Antibody Fv against a Nocardioides SRPBCC domain-containing protein

The surface that this Fv covered on its target, an SRPBCC domain-containing protein from Nocardioides, was mostly loops, with acidic side chains next to a nonpolar patch.

Target sequence: MDLSPIVVEQVVPVGPDAAFTAFTRDLGAWWDPRLTPDPATYTGVDLDPEVGGEVAMRHGDERFVWGRVSAWEPGVRYAQSFTLALDRAHPTSLEVTFAAEEGGTRVRLTHGGWTAENGHRRGTFGEWGLLLGRYAQHVAGAAG

Starting Fv: VH: QVQLLESGAVLARPGTSVKISCKASGFNIKKYGIHWVKQRPGQGLEWIGGNYPRKGITMYDPKFQGRVTITADTSTSTVFMELSSLRSEDTAVYYCARRSPSAFKYWGQGTLVTVSS VL: DIQMTQSPSSLSASVGDRVTITCKASQDIRLRLSWYQQKPEKAPKSLIYYALILTDGVPSRFSGSGSGTDYTLTISSLQPEDFATYYCLQYSSFHLTFGGGTKVEIK

This is the structural model for those sequences.
């Protein structure tokens, strides 16, 4: 059973502060509705921008909490607990780092915290590359 | 609080139509759809169809396509299901239920439709 | 159009027994499955949604599991009030499909 973190990267053509803002503030705009609890009723994501803040999918007026912010370091690092499509008793973690480089920002996403109790679901998380691609497309459209 | 109140029992003749109402309170039917579920005596649950108002879509199970029409009146917070060309196998209880991420947490009390010759 | 196969169609069990009911989808529904309990002449009651999450107010003896096409409802210690018929529902798209139901009878 592979319990190692899932890691994906993307380079985006904006500075780290803008990349961080687009990842967090615009999360609901670039997230793929097909990767939500109920695609037919999805309307966005609410993210409270502080450690301890809730991260919730919106379905009309209802909220589905799937994470809690664990790190909020603008332009550097965002992290949250992660329970989407998982047993809430055995959460995983999502960490995103932003590093300046020539031509933009290297954005590295790590989905870790796999254990014997939740590891059987790790293989169902194969779409992070597609999600980060949607994020990159969102950033490029905003950058003009 | 969320409530769904259905219209009363109906006795109908074969070949006619029935229109059942589902009055919603405690939520906005422009935001949440109402779906309809059939249950024949002693039988299982069958999804008939439902609307998704935020998407502008109404979906029907193929078994009922062409005989069922679901409409909404937002001014009265009421959703209707009309079933035409009634047959004996349409004798059933018809439930309305609110479509949400909890799937169907809120249900009407059911409307008995009896089709007799 | 997604088909749902629910099994068994009926079962008999004693109070205190562990009961399992299964639903199999004709394609991957990615946890978009809910479970319902229905007693005679009553509307169905939601038990579990998103395959794994207990609906508020439902006793903790009920649990859901599974992924992909295969899903299970478990009652860890059957109580007299659990005599009922149970249904799964898939909601992976705009079209919804119920399983055929499982009647649970107390011995």
């Amino acid at each position: 059973m592979d319990l190692s973190p899932i890691v994906v990267e993307q380079v985006v053509p904006v500075g780290p502060d803008a990349a961080f803002t687009a990842f967090t503030r615009d999360l609901g705009a670039w997230w793929d509705p097909r990767l939500t609890p109920d695609p037919a009723t999805y309307t966005g994501v609410d993210l409270d921008p502080e450690v301890g803040g809730e991260v919730a999918m919106r379905h009309g007026d209802e909220r589905f909490v799937w994470g809690r912010v664990s790190a909020w370091e603008p332009g550097v690092r965002y992290a949250q607990s992660f329970t989407l499509a998982l047993d809430r008793a055995h959460p995983t973690s999502l960490e995103v780092t932003f590093a300046a480089e020539e031509g933009g920002t290297r954005v590295r996403l790590t989905h870790g915290g796999w254990t014997a109790e939740n590891g059987h679901r790790r293989g169902t998380f194969g779409e992070w590359g597609l999600l980060l691609g949607r994020y990159a497309q969102h950033v490029a459209g905003a950058a003009g | 609080q969320v409530q769904l109140l259905e219209s009363g029992a109906v006795l109908a003749r074969p070949g006619t139509s029935v229109k059942i109402s589902c009055k919603a309170s405690g939520f906005n039917i422009k935001k949440y759809g109402i779906h309809w579920v059939k249950q024949r005596p002693g039988q299982g649950l069958e999804w008939i169809g439902g609307n998704y108002p935020r998407k502008g879509i109404t979906m029907y199970d193929p078994k009922f396509q062409g005989r069922v029409t679901i409409t909404a009146d937002t001014s009265t917070s009421t959703v209707f299901m009309e079933l035409s060309s009634l047959r004996s196998e349409d004798t059933a209880v018809y439930y309305c239920a609110r479509r949400s991420p909890s799937a169907f947490k809120y249900w009407g009390q059911g409307t008995l439709v009896t089709v007799s010759s | 159009d997604i088909q749902m196969t629910q099994s068994p169609s009926s079962l008999s069990a004693s109070v205190g027994d562990r009961v399992t009911i299964t639903c199999k989808a004709s394609q991957d529904i990615r946890l978009r499955l809910s479970w319902y309990q229905q007693k005679p002449e009553k509307a169905p009651k939601s038990l579990i949604y998103y395959a794994l999450i207990l609906t508020d107010g439902v006793p903790s003896r009920f649990s859901g599991s599974g992924s992909g096409t295969d899903y299970t409802l478990t009652i860890s210690s059957l109580q007299p009030e659990d005599f009922a018929t149970y249904y799964c529902l898939q909601y992976s798209s705009f079209h919804l499909t119920f399983g055929g139901g499982t009647k649970v009878e107390i011995k």

All structures and outcomes came from computation, not from experiment. Numbering runs sequentially along each chain and follows no antibody scheme.

At the start, heavy-chain Lys31, Arg98 and Arg99 formed salt bridges with target Asp61, Glu62 and Asp38, respectively. Light-chain CDR-L2 lay over target Pro37, Phe64 and Leu84 to Leu86, while light-chain Arg32 hydrogen-bonded to the backbone of target Arg34 and Thr36.

Step 1. With heavy-chain R99N, predicted binding deteriorated relative to the starting design. In CDR-H3, Arg99 had paired with target Asp38 and rested against Thr41, whereas the shorter, neutral asparagine hardly reached either. A new hydrogen bond from heavy-chain Ser102 to target Glu62 apparently did not compensate, and the edit was dropped.

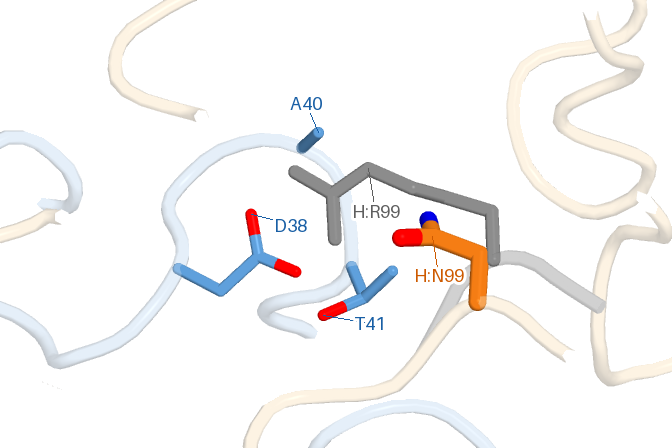
Heavy-chain R99N, with the old side chain in gray, the new one in orange, and target Asp38, Ala40 and Thr41 in blue. The close-ups each come from a single predicted structure, whose polar contacts are dashed; a bond that most other predictions lack is treated as absent in the text.

Step 2. All told, the variant with heavy-chain R54M and light-chain I53T and F94Y was predicted to bind far more weakly. The original residues had touched target Thr43 (from CDR-H2), Phe64 and Arg88 (from CDR-L2), and Ala40 (from CDR-L3). The variant could not be placed reliably on the target, so contacts offered no explanation. It was discarded.

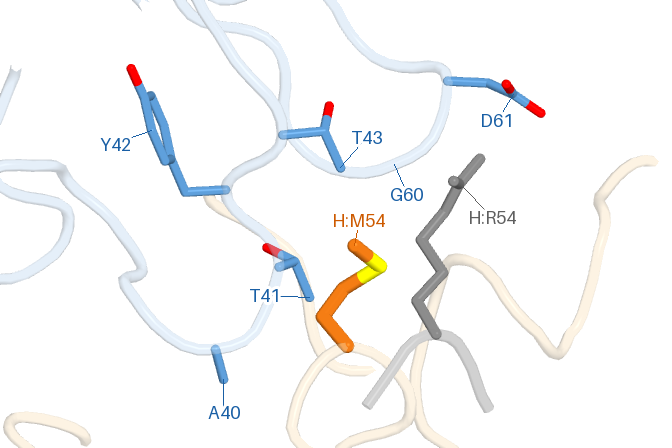
Heavy-chain R54M beside target Ala40 to Thr43, Gly60 and Asp61.

Step 3. Modelled binding after heavy-chain Y52I and light-chain R30F and Y91K was sharply reduced. Light-chain position 30 traded its salt bridge with target Glu127 for contact with Leu35, light-chain Lys91 paired with target Asp38, and heavy-chain position 52 shifted from target Ala40 to Thr41. Heavy-chain Arg98 also lost its bridge to target Glu62. The broken charge pairs may have outweighed the gains, and none of the edits was kept.

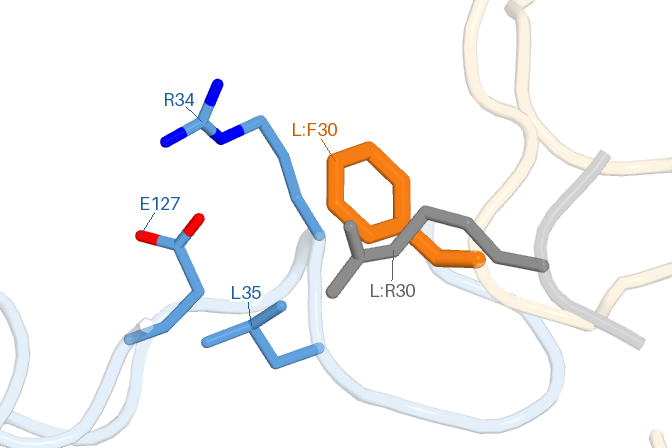
Light-chain R30F near target Arg34, Leu35 and Glu127.

Step 4. With heavy-chain R99H and light-chain R32W and I53N, predicted binding fell below the running best. Light-chain Trp32 spread across the target loop from Arg34 to Pro39 but lacked the hydrogen bond to the Arg34 backbone. Heavy-chain His99 gave up the bridge to target Asp38, and light-chain Asn53 only grazed target Phe64 and Arg88. These losses could not be weighed separately, and the set was dropped.

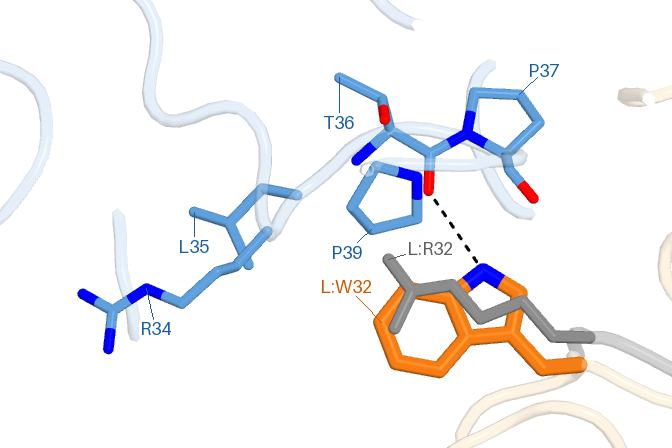
Light-chain R32W with target Arg34 to Pro37 and Pro39.

Step 5. Overall, the heavy-chain P101L variant was predicted to bind far more strongly. The CDR-H3 proline had sat against target His59 and Glu62. Leucine kept the His59 contact, reached the ring of target Phe64 and made a backbone hydrogen bond to Glu62. Unlike proline, leucine has a backbone NH to donate and a projecting nonpolar side chain, and both probably helped. This became the running best.

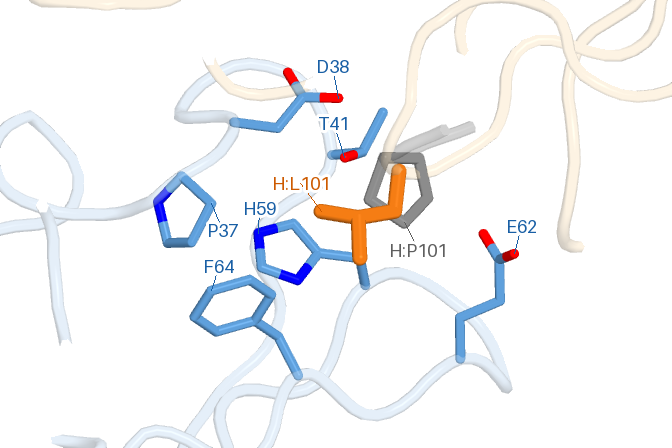
Heavy-chain P101L among target Pro37, His59, Glu62 and Phe64.

Step 6. Computed binding after heavy-chain K55Y was essentially unchanged. Lys55 in CDR-H2 had only skimmed target Pro39, Ala40 and Tyr42. The tyrosine leaned on Ala40 and hydrogen-bonded to the Pro39 backbone, while heavy-chain Tyr32 lost its packing against target Asp61. The added contacts brought no clear benefit, and the lysine stayed.

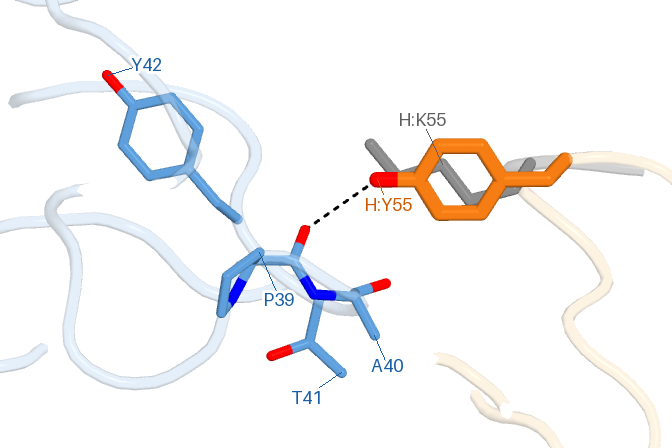
Heavy-chain K55Y alongside target Pro39 to Tyr42.

Step 7. With heavy-chain S100K, L101F and K105R, all in CDR-H3, predicted binding deteriorated greatly against the running best. Lys100 formed a salt bridge with target Glu62, Phe101 extended its position's contacts to target Pro37 and Asp38, and Arg105 stayed off the target. Heavy-chain Arg98, however, lost its own bridge to Glu62. The lysine may have competed for that carboxylate, or the ring may have been too bulky. The edits were dropped.

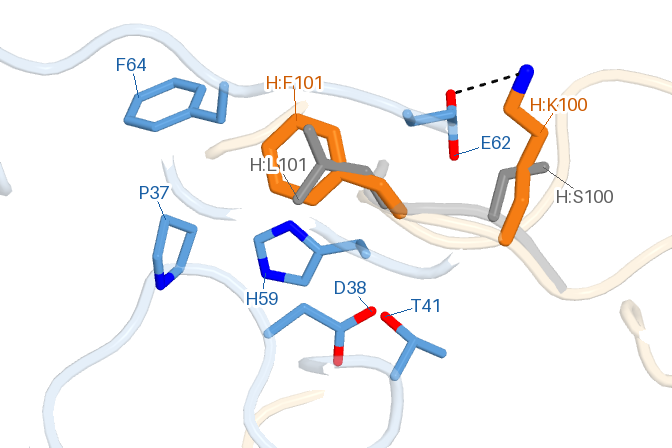
Heavy-chain L101F and S100K with target Pro37, Asp38, His59, Glu62 and Phe64.

Step 8. The light-chain L52V variant was expected to bind the target more weakly. Leu52 in CDR-L2 had nestled against target Leu86 and Arg121, but valine lost the former and scarcely met the latter. With no other contact change noted, the shorter side chain was the likely cause. Leucine was retained.

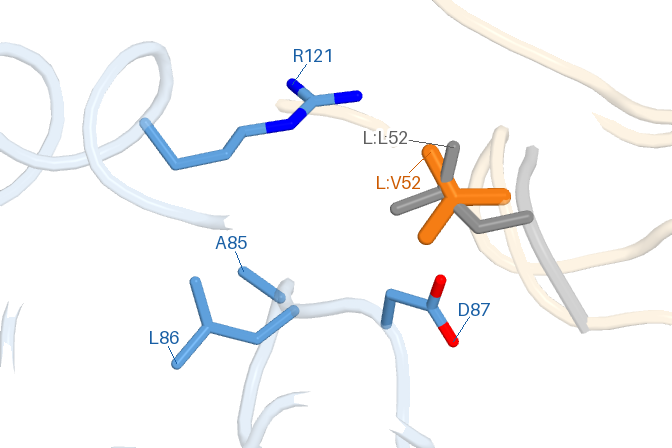
Light-chain L52V facing target Ala85, Leu86, Asp87 and Arg121.

Step 9. Predicted binding after heavy-chain R99H, S100G and K105R was improved. His99 lost the salt bridge to target Asp38, position 100 remained marginal, and position 105 still had no lasting contact. The gains lay elsewhere: heavy-chain Leu101, Lys31 and Lys55 reached target Pro37, Gly60 and Ala40, respectively, although heavy-chain Tyr32 and light-chain Tyr91 lost contacts. Glycine may have let CDR-H3 settle differently, but no edit was isolated. All three entered the running best.

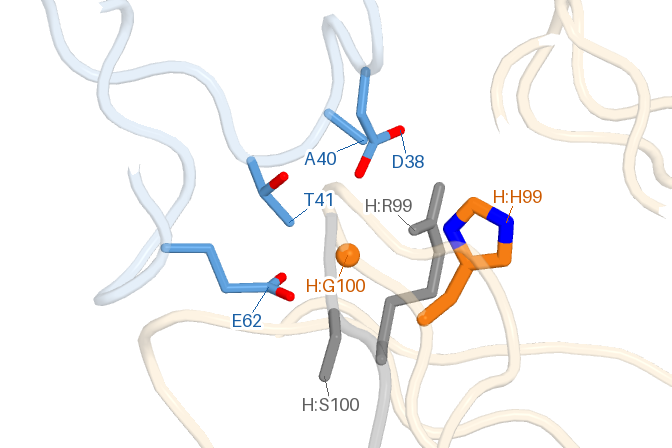
Heavy-chain R99H and S100G near target Asp38, Ala40, Thr41 and Glu62.

Step 10. With heavy-chain Y32F and G100K and light-chain L31F, modelled binding fell far below the running best. Lacking a hydroxyl, heavy-chain Phe32 lost the hydrogen bond to the backbone of target Asp61. Heavy-chain Lys100 paired with Asp61 while heavy-chain Lys31 let go of it, again suggesting that a lysine at 100 displaced an existing partner. Light-chain position 31 still touched target Ala85. Nothing was carried forward.

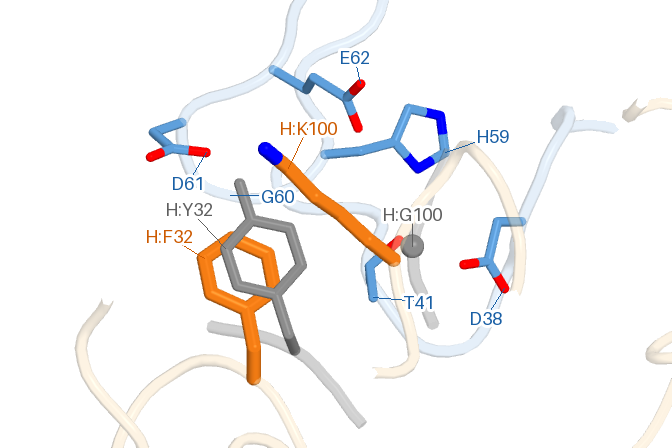
Heavy-chain Y32F and G100K beside target Asp38, Thr41 and His59 to Glu62.

Step 11. All told, the heavy-chain A103G variant was predicted to bind about as well as the running best. Neither residue at this CDR-H3 position engaged the target consistently, which probably explained why the methyl group mattered little. Alanine stayed.

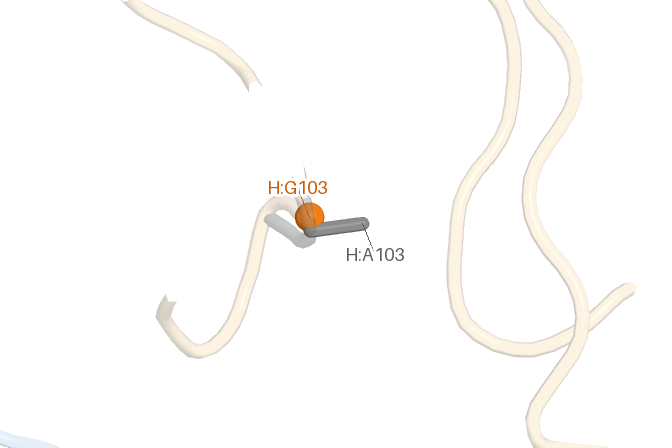
Heavy-chain A103G, with no target residue near enough to draw.

Step 12. Computed binding after heavy-chain L101S was reduced. Leucine had lain against target Pro37, His59, Glu62 and Phe64. Serine kept the His59 contact and the backbone hydrogen bond to Glu62, and added a side-chain bond to Glu62, but lost the remaining packing. This suggested that leucine's nonpolar bulk mattered beyond its backbone NH, and it was retained.

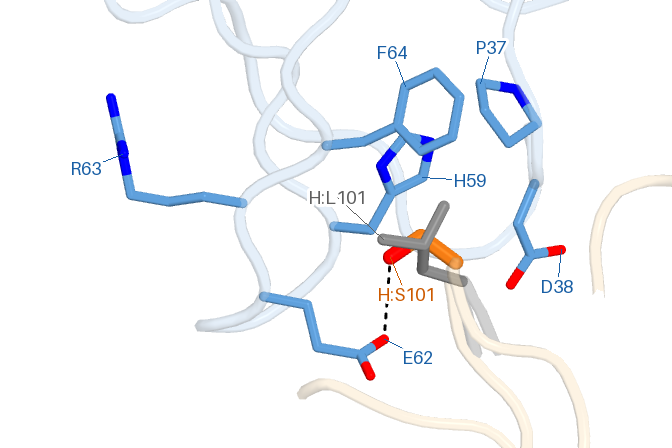
Heavy-chain L101S among target Pro37, His59 and Glu62 to Phe64.

Step 13. With heavy-chain Y32K and H99Y and light-chain I53F, predicted binding deteriorated relative to the running best. Heavy-chain Tyr99 hydrogen-bonded to target Asp38, and light-chain Phe53 added contact with target Arg88. Heavy-chain Lys32 replaced the hydrogen bond to target Asp61 with a salt bridge, while its neighbour Lys31 came away from target Gly60 and Asp61. That disruption in CDR-H1 may have outweighed the gains, and the set was dropped.

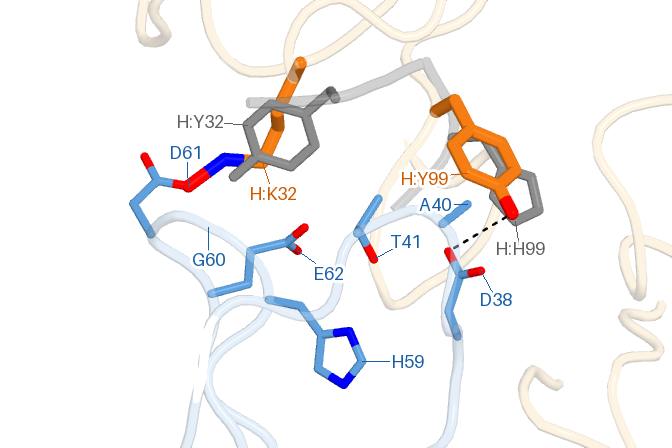
Heavy-chain Y32K and H99Y with target Asp38, Thr41 and His59 to Glu62.

Step 14. The variant with heavy-chain K31L and S102D and light-chain Y50F and L52F was expected to bind more weakly. Heavy-chain Leu31 could not pair with target Asp61, and heavy-chain Asp102 put a negative charge beside target Glu62, where serine had made a hydrogen bond. Light-chain Phe50 lost target Phe64 and Leu84, while light-chain Phe52 gained target Ala85. A poorer charge match to the acidic patch was a plausible cause. The edits were discarded.

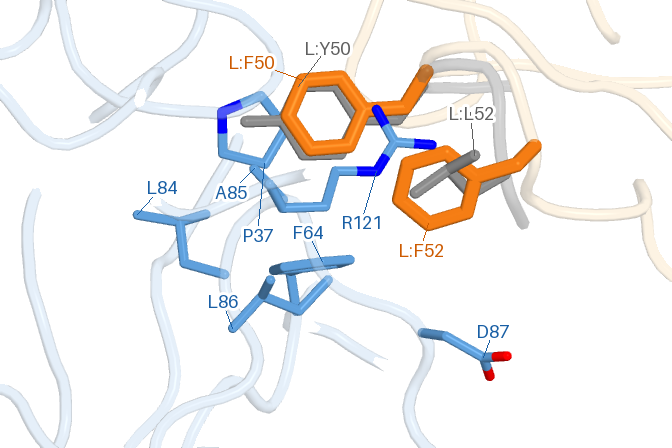
Light-chain Y50F and L52F near target Pro37, Phe64, Leu84 to Asp87 and Arg121.

Step 15. Modelled binding after heavy-chain Y32F and light-chain R32K, Y50M and F94V was reduced. Heavy-chain Phe32 and light-chain Lys32 lost hydrogen bonds to the target backbone at Asp61 and Arg34, respectively. Light-chain Met50 held only Pro37 of the target's nonpolar patch, and light-chain Val94 fell short of target Ala40. Any of these losses could have contributed, and the running best stood.

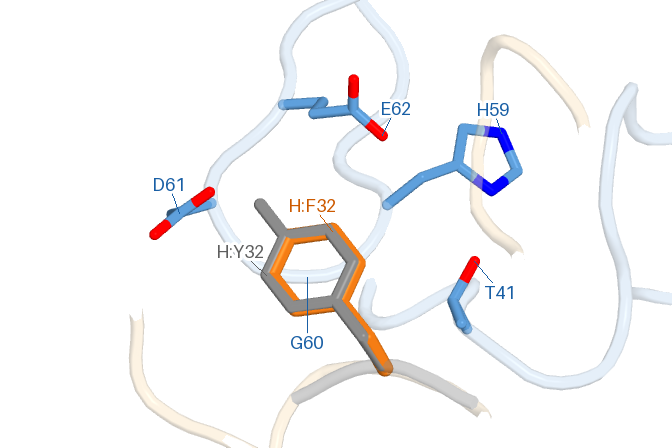
Heavy-chain Y32F beside target Thr41 and His59 to Glu62.

Step 16. With light-chain Y50F, I53N, S92Y and H95P, predicted binding improved on the running best. In CDR-L2, Phe50 kept target Pro37, Leu84 and Ala85 but left Phe64, which light-chain Tyr49 now touched. Light-chain Asn53 stayed against Phe64 and hydrogen-bonded to target Arg88, a bond absent in step 4. Positions 92 and 95 in CDR-L3 had no lasting target contact before or after, and heavy-chain Leu101 gained target Arg63. Credit could not be divided, and all four edits were kept.

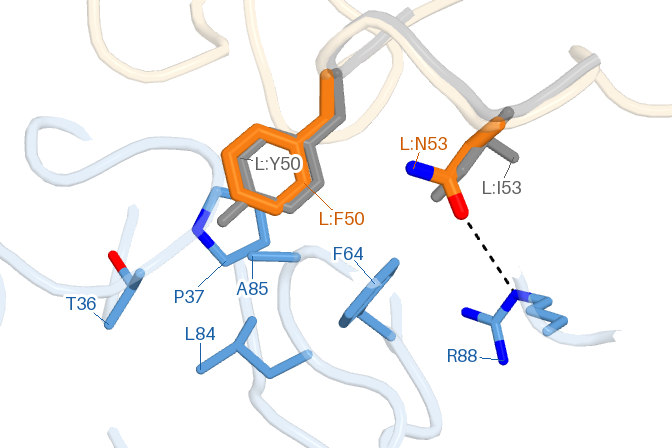
Light-chain Y50F and I53N with target Pro37, Phe64, Leu84, Ala85 and Arg88.

The design from step 16 was the best overall and was predicted to bind far more strongly than the start, with a confidently modelled interface. It carried heavy-chain R99H, S100G, P101L and K105R, and light-chain Y50F, I53N, S92Y and H95P.

Final Fv: VH: QVQLLESGAVLARPGTSVKISCKASGFNIKKYGIHWVKQRPGQGLEWIGGNYPRKGITMYDPKFQGRVTITADTSTSTVFMELSSLRSEDTAVYYCARHGLSAFRYWGQGTLVTVSS VL: DIQMTQSPSSLSASVGDRVTITCKASQDIRLRLSWYQQKPEKAPKSLIYFALNLTDGVPSRFSGSGSGTDYTLTISSLQPEDFATYYCLQYYSFPLTFGGGTKVEIK

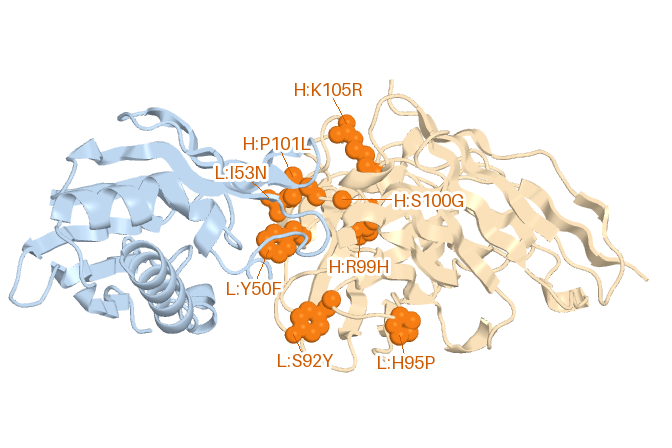
The final complex, with the target in pale blue, the binder in pale orange and side chains that differ from the start as orange spheres.

The predictions most clearly favored nonpolar side chains with enough reach: leucine at heavy-chain 101, against target Pro37, His59 and Phe64 with its backbone bonded to Glu62, and leucine at light-chain 52, against target Leu86 and Arg121. An aromatic ring at light-chain 50 covered the patch around target Ala85, and asparagine at light-chain 53 could bond to target Arg88, though both were tested only in combinations.

At target Asp61 and Glu62, the favored designs offered positive charges from heavy-chain Lys31 and Arg98 and hydroxyls from heavy-chain Tyr32 and Ser102. They also kept light-chain Arg30 for target Glu127 and light-chain Arg32 for the backbone of target Arg34 and Thr36. The salt bridge to target Asp38 was dispensable in one setting, although replacing heavy-chain Arg99 with asparagine alone was unfavorable.

The predictions disfavored proline or serine at heavy-chain 101 and valine at light-chain 52. Less certainly, because the edits came in groups, they disfavored an acid at heavy-chain 102, loss of the heavy-chain Tyr32 hydroxyl, and lysines at heavy-chain 32 or 100 that took over a carboxylate already paired.